How can a small protein grip a surface where charged side chains, exposed backbone and oily patches lie side by side? Covering a polar group costs it its water, while covering a hydrophobic one usually calls for a close fit. This site on the Peptidase A2 domain-containing protein from Poribacteria bacterium poses both problems at once.

The target sequence: MKLQFETKIDGRLFVEKRIIHRSIRLITKTSFHTSGGEWTRPRGAIIDTGSHVSVIPRLIWTETHHSFISDEIEMGIGGKIITGRLGWITLRLHDEETISPPLSVKAHLIDDDSMPLILGFEDVISEVLLVSDFQQSIAYIIFRRGEI

The starting design, a 90-residue minibinder: GEELYEFFPEVLDFANNNFSVYFGYEFDSKEEFIDFMLNNVLKDYADSEEVLKFIEFLKKYFKEHPFEDHEEILETLLEAIIKFEEEYLQ

Backbone model:
Amino acid sequence: MKLQFETKIDGRLFVEKRIIHRSIRLITKTSFHTSGGEWTRPRGAIIDTGSHVSVIPRLIWTETHHSFISDEIEMGIGGKIITGRLGWITLRLHDEETISPPLSVKAHLIDDDSMPLILGFEDVISEVLLVSDFQQSIAYIIFRRGEI
Amino acid sequence: GEELYEFFPEVLDFANNNFSVYFGYEFDSKEEFIDFMLNNVLKDYADSEEVLKFIEFLKKYFKEHPFEDHEEILETLLEAIIKFEEEYLQ
Repeated sequence: MKLQFETKIDGRLFVEKRIIHRSIRLITKTSFHTSGGEWTRPRGAIIDTGSHVSVIPRLIWTETHHSFISDEIEMGIGGKIITGRLGWITLRLHDEETISPPLSVKAHLIDDDSMPLILGFEDVISEVLLVSDFQQSIAYIIFRRGEI
Repeated sequence: GEELYEFFPEVLDFANNNFSVYFGYEFDSKEEFIDFMLNNVLKDYADSEEVLKFIEFLKKYFKEHPFEDHEEILETLLEAIIKFEEEYLQ
């Protein structure tokens, strides 16, 4: 399953020093299982190997079938205090040709849309072989359970 | 002012993180996404006349400089910030 590269620009460096610092992120297309039993259209999500737990913005998880694990809690994300709940959701990853098996994912279901849609290590990246070659602009994932 | 220079990186960060997530899914028009973006970052700056002036400038700038993808919205935001500083903050 192919991943996409996407540019991030450091906003603080640009504003303070007029430096355009670009970094590259891996993007996968992701659909969510709804309460009505259908799947959303695939949307961009950031693959982040530096995050243990996925982060799901409010606009997305409120339309997704979910179950809460925790009550309302405060979370430290990116030096900010963000409120939300730990919970289960179900998602699938897509490229133009393939669709992953459904994944049950434990995630931070946050109370607003201030944080990006992030797919972390638990239940997502831990389930795949991730390969990236930035010199050739090629990245992909392999689901070992679904392929073997 | 000071509030404006805190607002600029917040707008850039929101676009960095959210264009590919919401445009074409929850929002089908560029104007709808721009309104969503600005409303999410404006909440702490609603009393700043400079921020409100920048928002009006930015909405006009996006009409005059259409974007098609994630890279283009970022470049357009950078250009708009530079242009606004030159015209209104000198």

All structures and binding effects here are computed rather than measured. Each trial mutates the baseline, the best design so far. Target residues are marked as such, and all others belong to the binder.

Problem: The first trial puts methionine in place of Tyr5, tryptophan in place of Asn16 and histidine in place of Ser20, all in helix 1. Tyr5 touches target Val15, Asn16 hydrogen-bonds to target Ile9 and Arg25, and Ser20 to target Glu6 and Gly44. How does the design fare?

Solution: It ranks far lower, and no reliable binding mode emerges. Bulky rings may disrupt the hydrogen bonds, though no single mutation can be blamed.

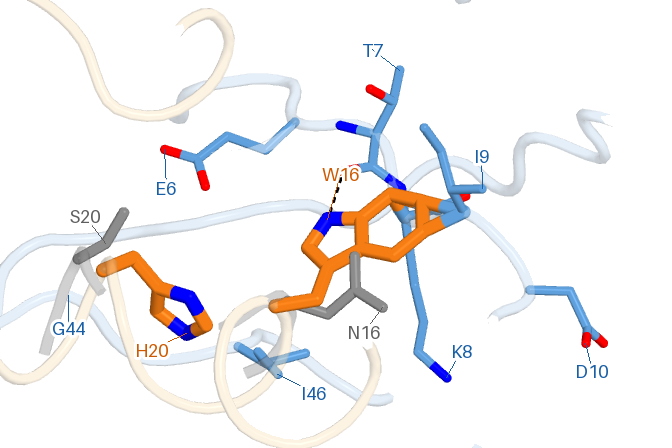
Tryptophan in place of Asn16 and histidine in place of Ser20, with old side chains gray, new ones orange, and target residues including Glu6, Ile9 and Gly44 blue. The close-ups each come from a single predicted structure, whose polar contacts are dashed; only those that persist from model to model count as bonds in the text.

Problem: Asn17 hydrogen-bonds to target Arg25, Phe36 in helix 2 rests against target Leu59 and Asp113, and Leu78 in helix 4 meets target Phe14 and Ile20. What comes of arginine in place of Asn17, glutamine in place of Phe36 and phenylalanine in place of Leu78?

Solution: Binding is predicted to weaken greatly, and the binder cannot be placed with confidence. One possible cause is repulsion between Arg17 and target Lys8 and Arg25.

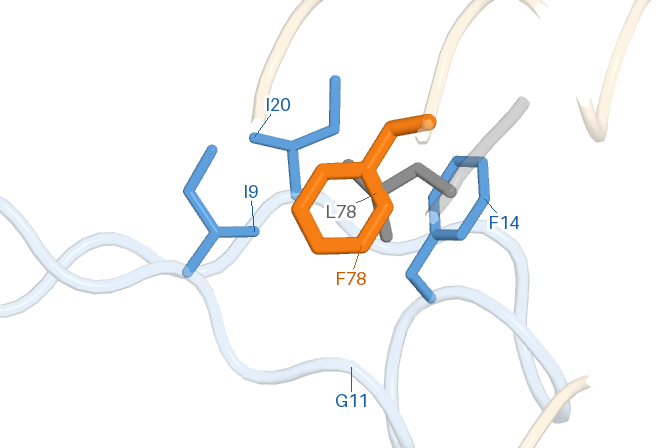
Phenylalanine in place of Leu78, near target Phe14 and Ile20.

Problem: Ser20 bonds to target Glu6 and Gly44, nearby Tyr22 covers target Leu59 and Ile60, and Glu71 in helix 4 grazes target Thr7 and Arg22. What about asparagine in place of Ser20, methionine in place of Tyr22 and serine in place of Glu71?

Solution: This design also ranks far lower, with its position too uncertain to read contacts from. Losing an aromatic cover for the hydrophobic patch may contribute.

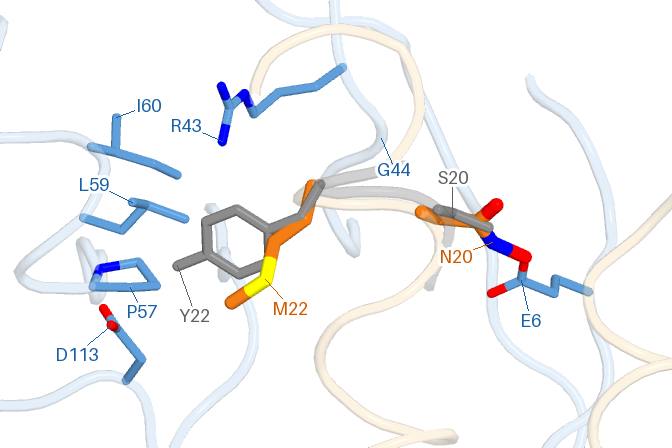
Methionine in place of Tyr22 and asparagine in place of Ser20, with target Glu6, Gly44, Leu59 and Ile60.

Problem: Helix 4 receives leucine in place of each of His70, Ile73 and Glu75. His70 touches target Glu6 and bonds to the backbone of target Thr7, Ile73 has no lasting contact, and Glu75 skims target Arg22. Does the prediction move?

Solution: The rank is about the same, and the starting design remains the baseline. Leu70 still touches target Glu6 and Leu75 reaches target Ile9, so added packing may offset lost hydrogen bonds.

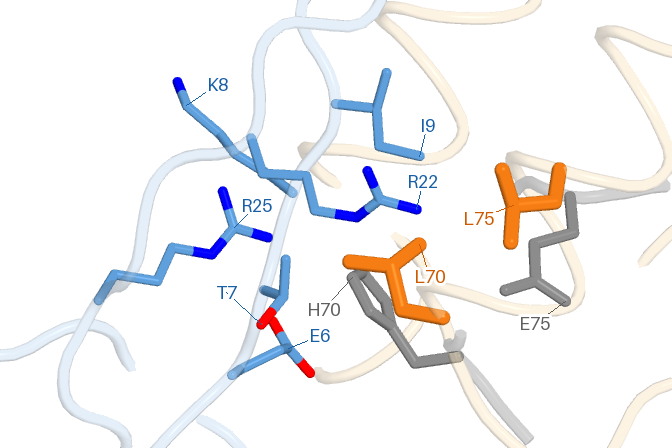
Leucine in place of His70 and Glu75, near target Glu6, Thr7, Ile9 and Arg22.

Problem: Pro9 in helix 1 lies against target Gly11, Arg12 and Val15, Asn17 bonds to target Arg25, and the backbone of loop residue Gly24 bonds to target Arg41. What follows from tyrosine in place of Pro9, tryptophan in place of Asn17 and asparagine in place of Gly24?

Solution: The mutations are predicted to impair binding. Tyr9 bonds to target Glu16 and Trp17 spreads over target Lys8, Ile46 and Pro116, but positions 17 and 24 lose their arginine partners. The new contacts apparently do not repay the losses.

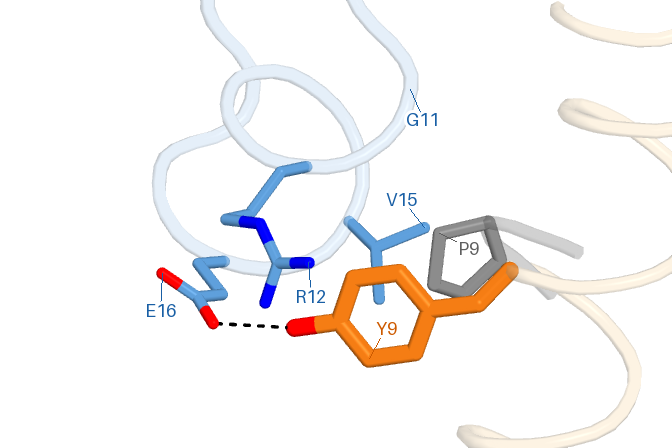
Tyrosine in place of Pro9, beside target Arg12, Val15 and Glu16.

Problem: Consider aspartate in place of Asn17, alanine in place of Val21 and methionine in place of Leu78. Asn17 contacts target Arg25 and Pro116, Val21 target Arg43 and Leu117, and Leu78 target Phe14 and Ile20. Where does this design rank?

Solution: It ranks higher, and all three mutations enter the baseline. Asp17 forms salt bridges with target Lys8 and Arg25, while Ala21 keeps target Leu117 and Met78 keeps target Phe14. A negative charge between two positive ones is a plausible benefit, although the trial does not isolate it.

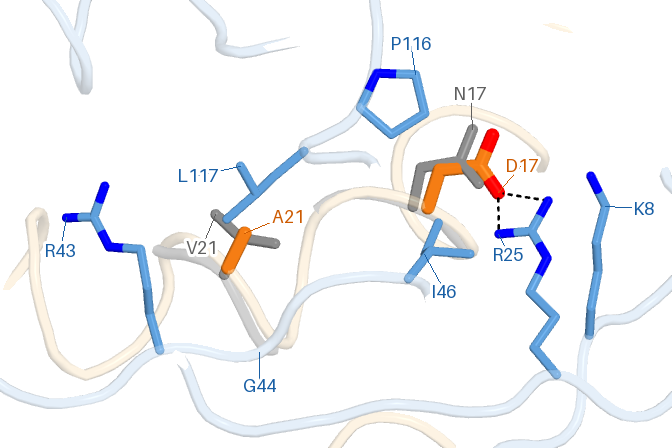
Aspartate in place of Asn17 and alanine in place of Val21, with target Lys8, Arg25 and Leu117.

Problem: In the loops, Glu26 pairs with target Arg43 but lies near the like-charged target Glu63, and Ala46 has no regular partner. Met78 touches target Phe14. What happens with isoleucine in place of Glu26, glutamate in place of Ala46 and leucine in place of Met78?

Solution: Binding is predicted to weaken. Ile26 touches target Arg43 and Leu59 but cannot form a salt bridge, and Leu78 regains target Ile20. The missing charge pair may be responsible, as may the loss of methionine.

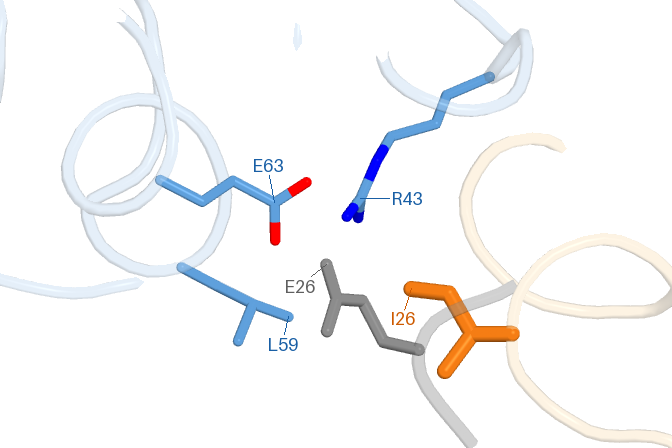
Isoleucine in place of Glu26, near target Arg43, Leu59 and Glu63.

Problem: Loop residue Tyr25 lies along target Arg41 and Arg43. In helix 4, Ile81 touches target Phe14 and Glu85 pairs with target Arg18. How do arginine in place of Tyr25, leucine in place of Ile81 and methionine in place of Glu85 fare?

Solution: Together they rank lower. Leu81 keeps its contact, but the binder's new arginine approaches target Lys29, and Met85 meets target Arg18 without a salt bridge. Both changes in charge probably suit these basic surroundings poorly.

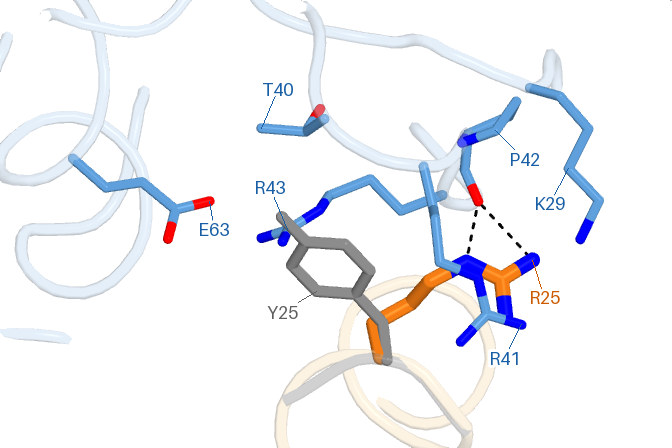
Arginine in place of Tyr25, near target Lys29, Arg41, Pro42 and Arg43.

Problem: His70 rests on target Glu6, and Glu85 pairs with target Arg18. What is the effect of asparagine in place of His70 and tryptophan in place of Glu85?

Solution: The pair is predicted to impair binding. Asn70 hardly reaches the target, and Trp85 settles against target Val15. A second setback involving the loss of Glu85 suggests that its salt bridge matters.

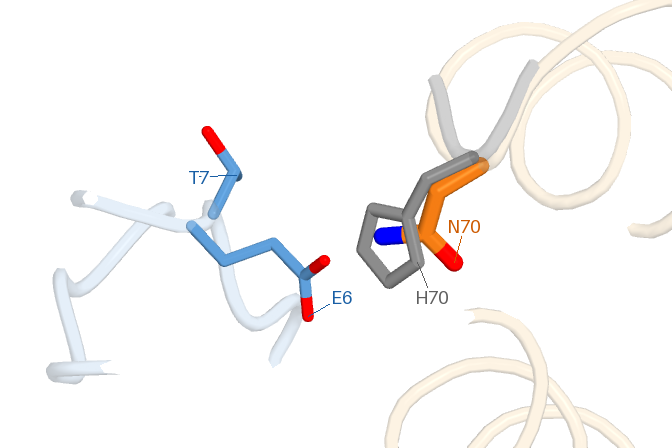
Asparagine in place of His70, beside target Glu6 and Thr7.

Problem: In helix 1, the binder's own Phe14 brushes target Asp113, and Asn18 brushes target Met115 and Pro116. What do tyrosine in place of Phe14 and serine in place of Asn18 bring?

Solution: The design ranks lower. Tyr14 bonds to the backbone of target Asp113 and touches target Ser114, while Ser18 stays marginal. These contacts do not explain the decline.

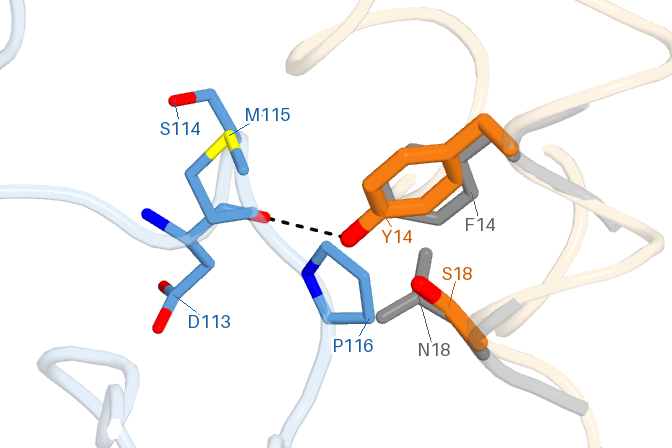
Tyrosine in place of binder Phe14 and serine in place of Asn18, along target Asp113 to Pro116.

Problem: Asp17 bridges target Lys8 and Arg25, Ser20 bonds to target Glu6 and Gly44, and Tyr25 contacts target Arg41 and Arg43. What if the binder has tyrosine in place of Asp17, glutamate in place of Ser20 and alanine in place of Tyr25?

Solution: Predicted binding is little changed, and the baseline stands. Tyr17 trades salt bridges for packing against target Lys8 and Ile46, Glu20 keeps its backbone bond despite facing the like-charged target Glu6, and Ala25 retains target Arg43. A new salt bridge from Asp28 to target Arg41 may help compensate.

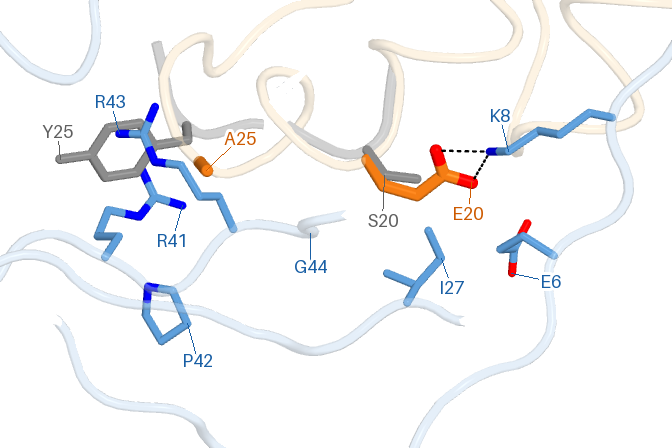
Alanine in place of Tyr25 and glutamate in place of Ser20, with target Glu6, Arg41, Arg43 and Gly44.

Problem: Helix 1 takes methionine in place of Phe8 and glutamine in place of Asn16. Phe8 touches target Val15, while Asn16 touches target Lys8 and bonds to the backbone of target Ile9. How does the design respond?

Solution: The mutations are predicted to strengthen binding, and both join the baseline. Met8 stays on target Val15. Gln16 keeps the old contacts, adds packing against target Ile9 and recovers a bond from its own backbone to target Arg25. The longer amide may fit this strand better, though Met8 could share the credit.

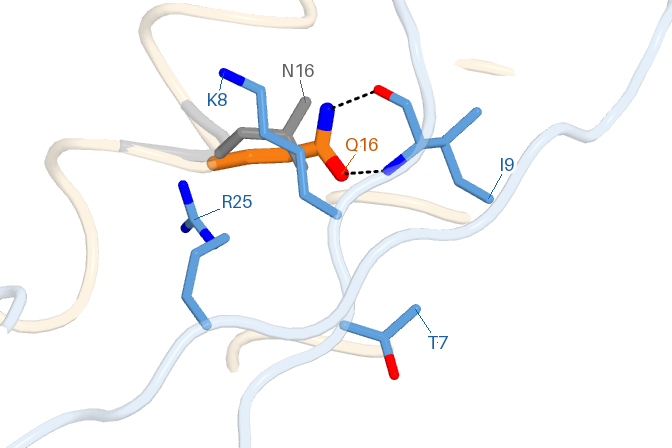
Glutamine in place of Asn16, beside target Lys8, Ile9 and Arg25.

Problem: Pro9 meets target Gly11, Arg12 and Val15, while in helix 4 His70 meets target Glu6 and Ile82 target Phe14. What results from glutamate in place of Pro9, glutamine in place of His70 and tryptophan in place of Ile82?

Solution: The combination ranks lower. Glu9 keeps the packing but sits near the negative target Glu16, and Gln70 and Trp82 make only glancing contact. Repulsion and lost packing may both contribute.

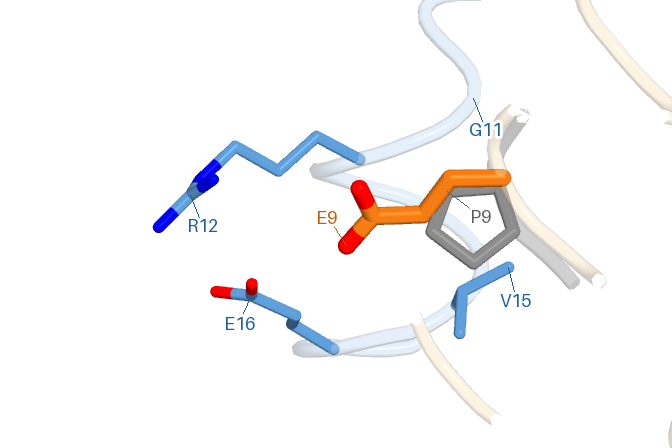
Glutamate in place of Pro9, near target Arg12, Val15 and Glu16.

Problem: Pro9 lies on that same target helix, and Asn39 in helix 2 makes no consistent contact. What about alanine in place of Pro9 and glycine in place of Asn39?

Solution: The design ranks about level, and neither mutation is kept. Ala9 preserves the contacts with target Gly11, Arg12 and Val15, suggesting that a small nonpolar side chain suffices.

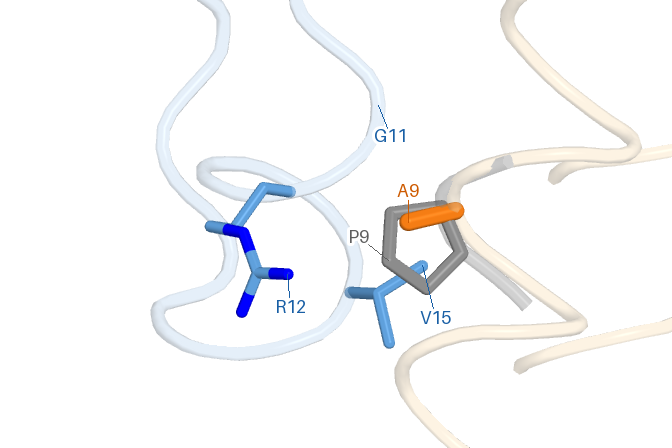
Alanine in place of Pro9, beside target Gly11, Arg12 and Val15.

Problem: Gln16 engages target Lys8, Ile9 and Arg25, and His70 touches target Glu6. How do serine in place of Gln16 and leucine in place of His70 compare?

Solution: Predicted binding holds roughly steady, so the baseline stays. Ser16 still touches target Lys8 and bonds to the backbone of target Ile9, Leu70 keeps target Glu6, and Asp13 gains a salt bridge with target Lys8. Hydrogen bonding at position 16 may matter more than length.

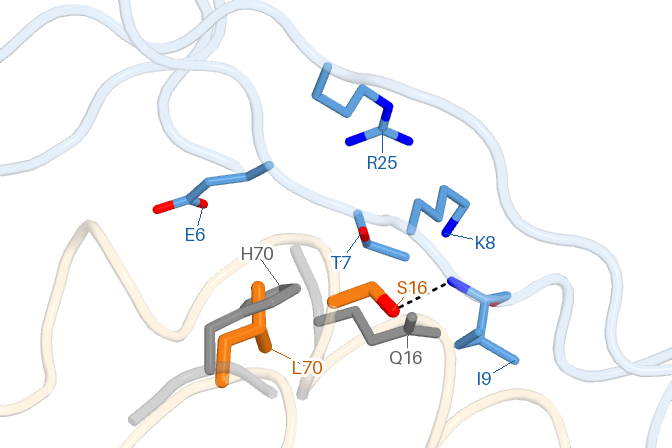
Serine in place of Gln16 and leucine in place of His70, with target Glu6, Lys8, Ile9 and Arg25.

Problem: Gln16 bonds to target Ile9 and Arg25, and Tyr25 now lies across target Arg41, Pro42 and Arg43. What happens with aspartate in place of Gln16 and glycine in place of Tyr25?

Solution: Binding is predicted to weaken sharply. Asp16 adds a salt bridge with target Arg25, but Gly25 almost leaves the interface, Ser20 loses its bond to target Gly44, and Tyr22 loses target Leu59. Since alanine at position 25 is tolerated in another combination, glycine's flexibility may matter more than the missing ring. Asp16 may also contribute by crowding negative charge beside Asp17.

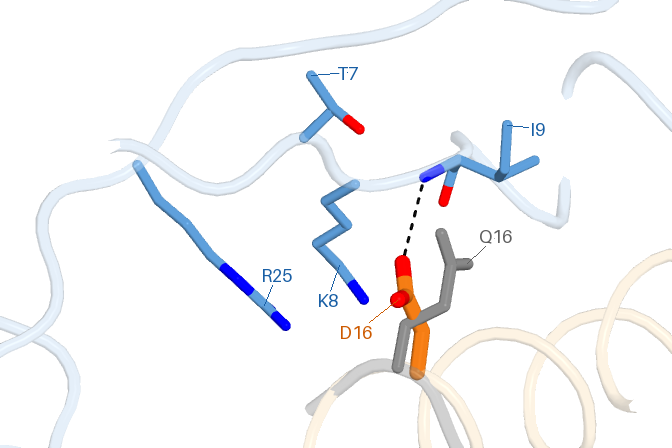
Aspartate in place of Gln16, near target Lys8, Ile9 and Arg25.

The best design overall comes from the twelfth trial. It carries Met8, Gln16, Asp17, Ala21 and Met78, ranks far higher than the start, and has a confidently predicted interface.

Its sequence: GEELYEFMPEVLDFAQDNFSAYFGYEFDSKEEFIDFMLNNVLKDYADSEEVLKFIEFLKKYFKEHPFEDHEEILETLMEAIIKFEEEYLQ

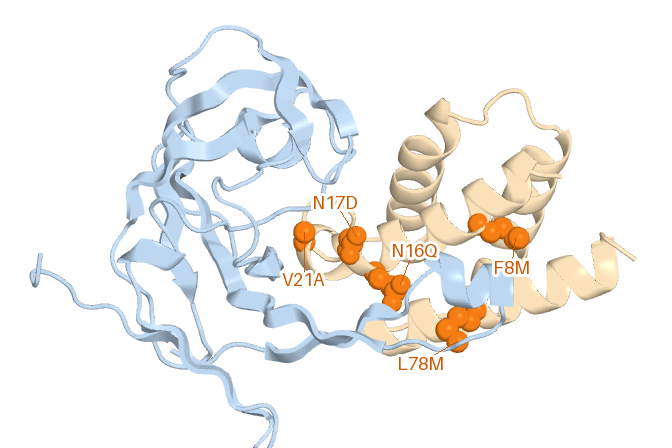
The final complex, with the target pale blue, the binder pale orange and side chains that differ from the start as orange spheres.

The predictions favor a binder whose first helix matches polar groups to the target's strands. Position 16 suits a neutral hydrogen-bonding side chain, glutamine or serine, facing the backbone of target Ile9. Aspartate at 17 complements target Lys8 and Arg25, although tyrosine is tolerated in one combination, and position 20 supplies a backbone bond to target Gly44.

Around these, the favored design sets Met8 and a small residue at 9 against target Val15, Ala21 against target Leu117, Tyr22 over target Leu59 and Ile60, and Met78, Ile81 and Ile82 around target Phe14. Glutamates at 26 and 85 answer target Arg43 and Arg18.

Because the mutations come in groups, the cautions are inferences. The predictions disfavor positive charge at 17 or 25, glycine at 25, removing either of those glutamates, and introducing bulky rings at 9, 16, 78 or 82.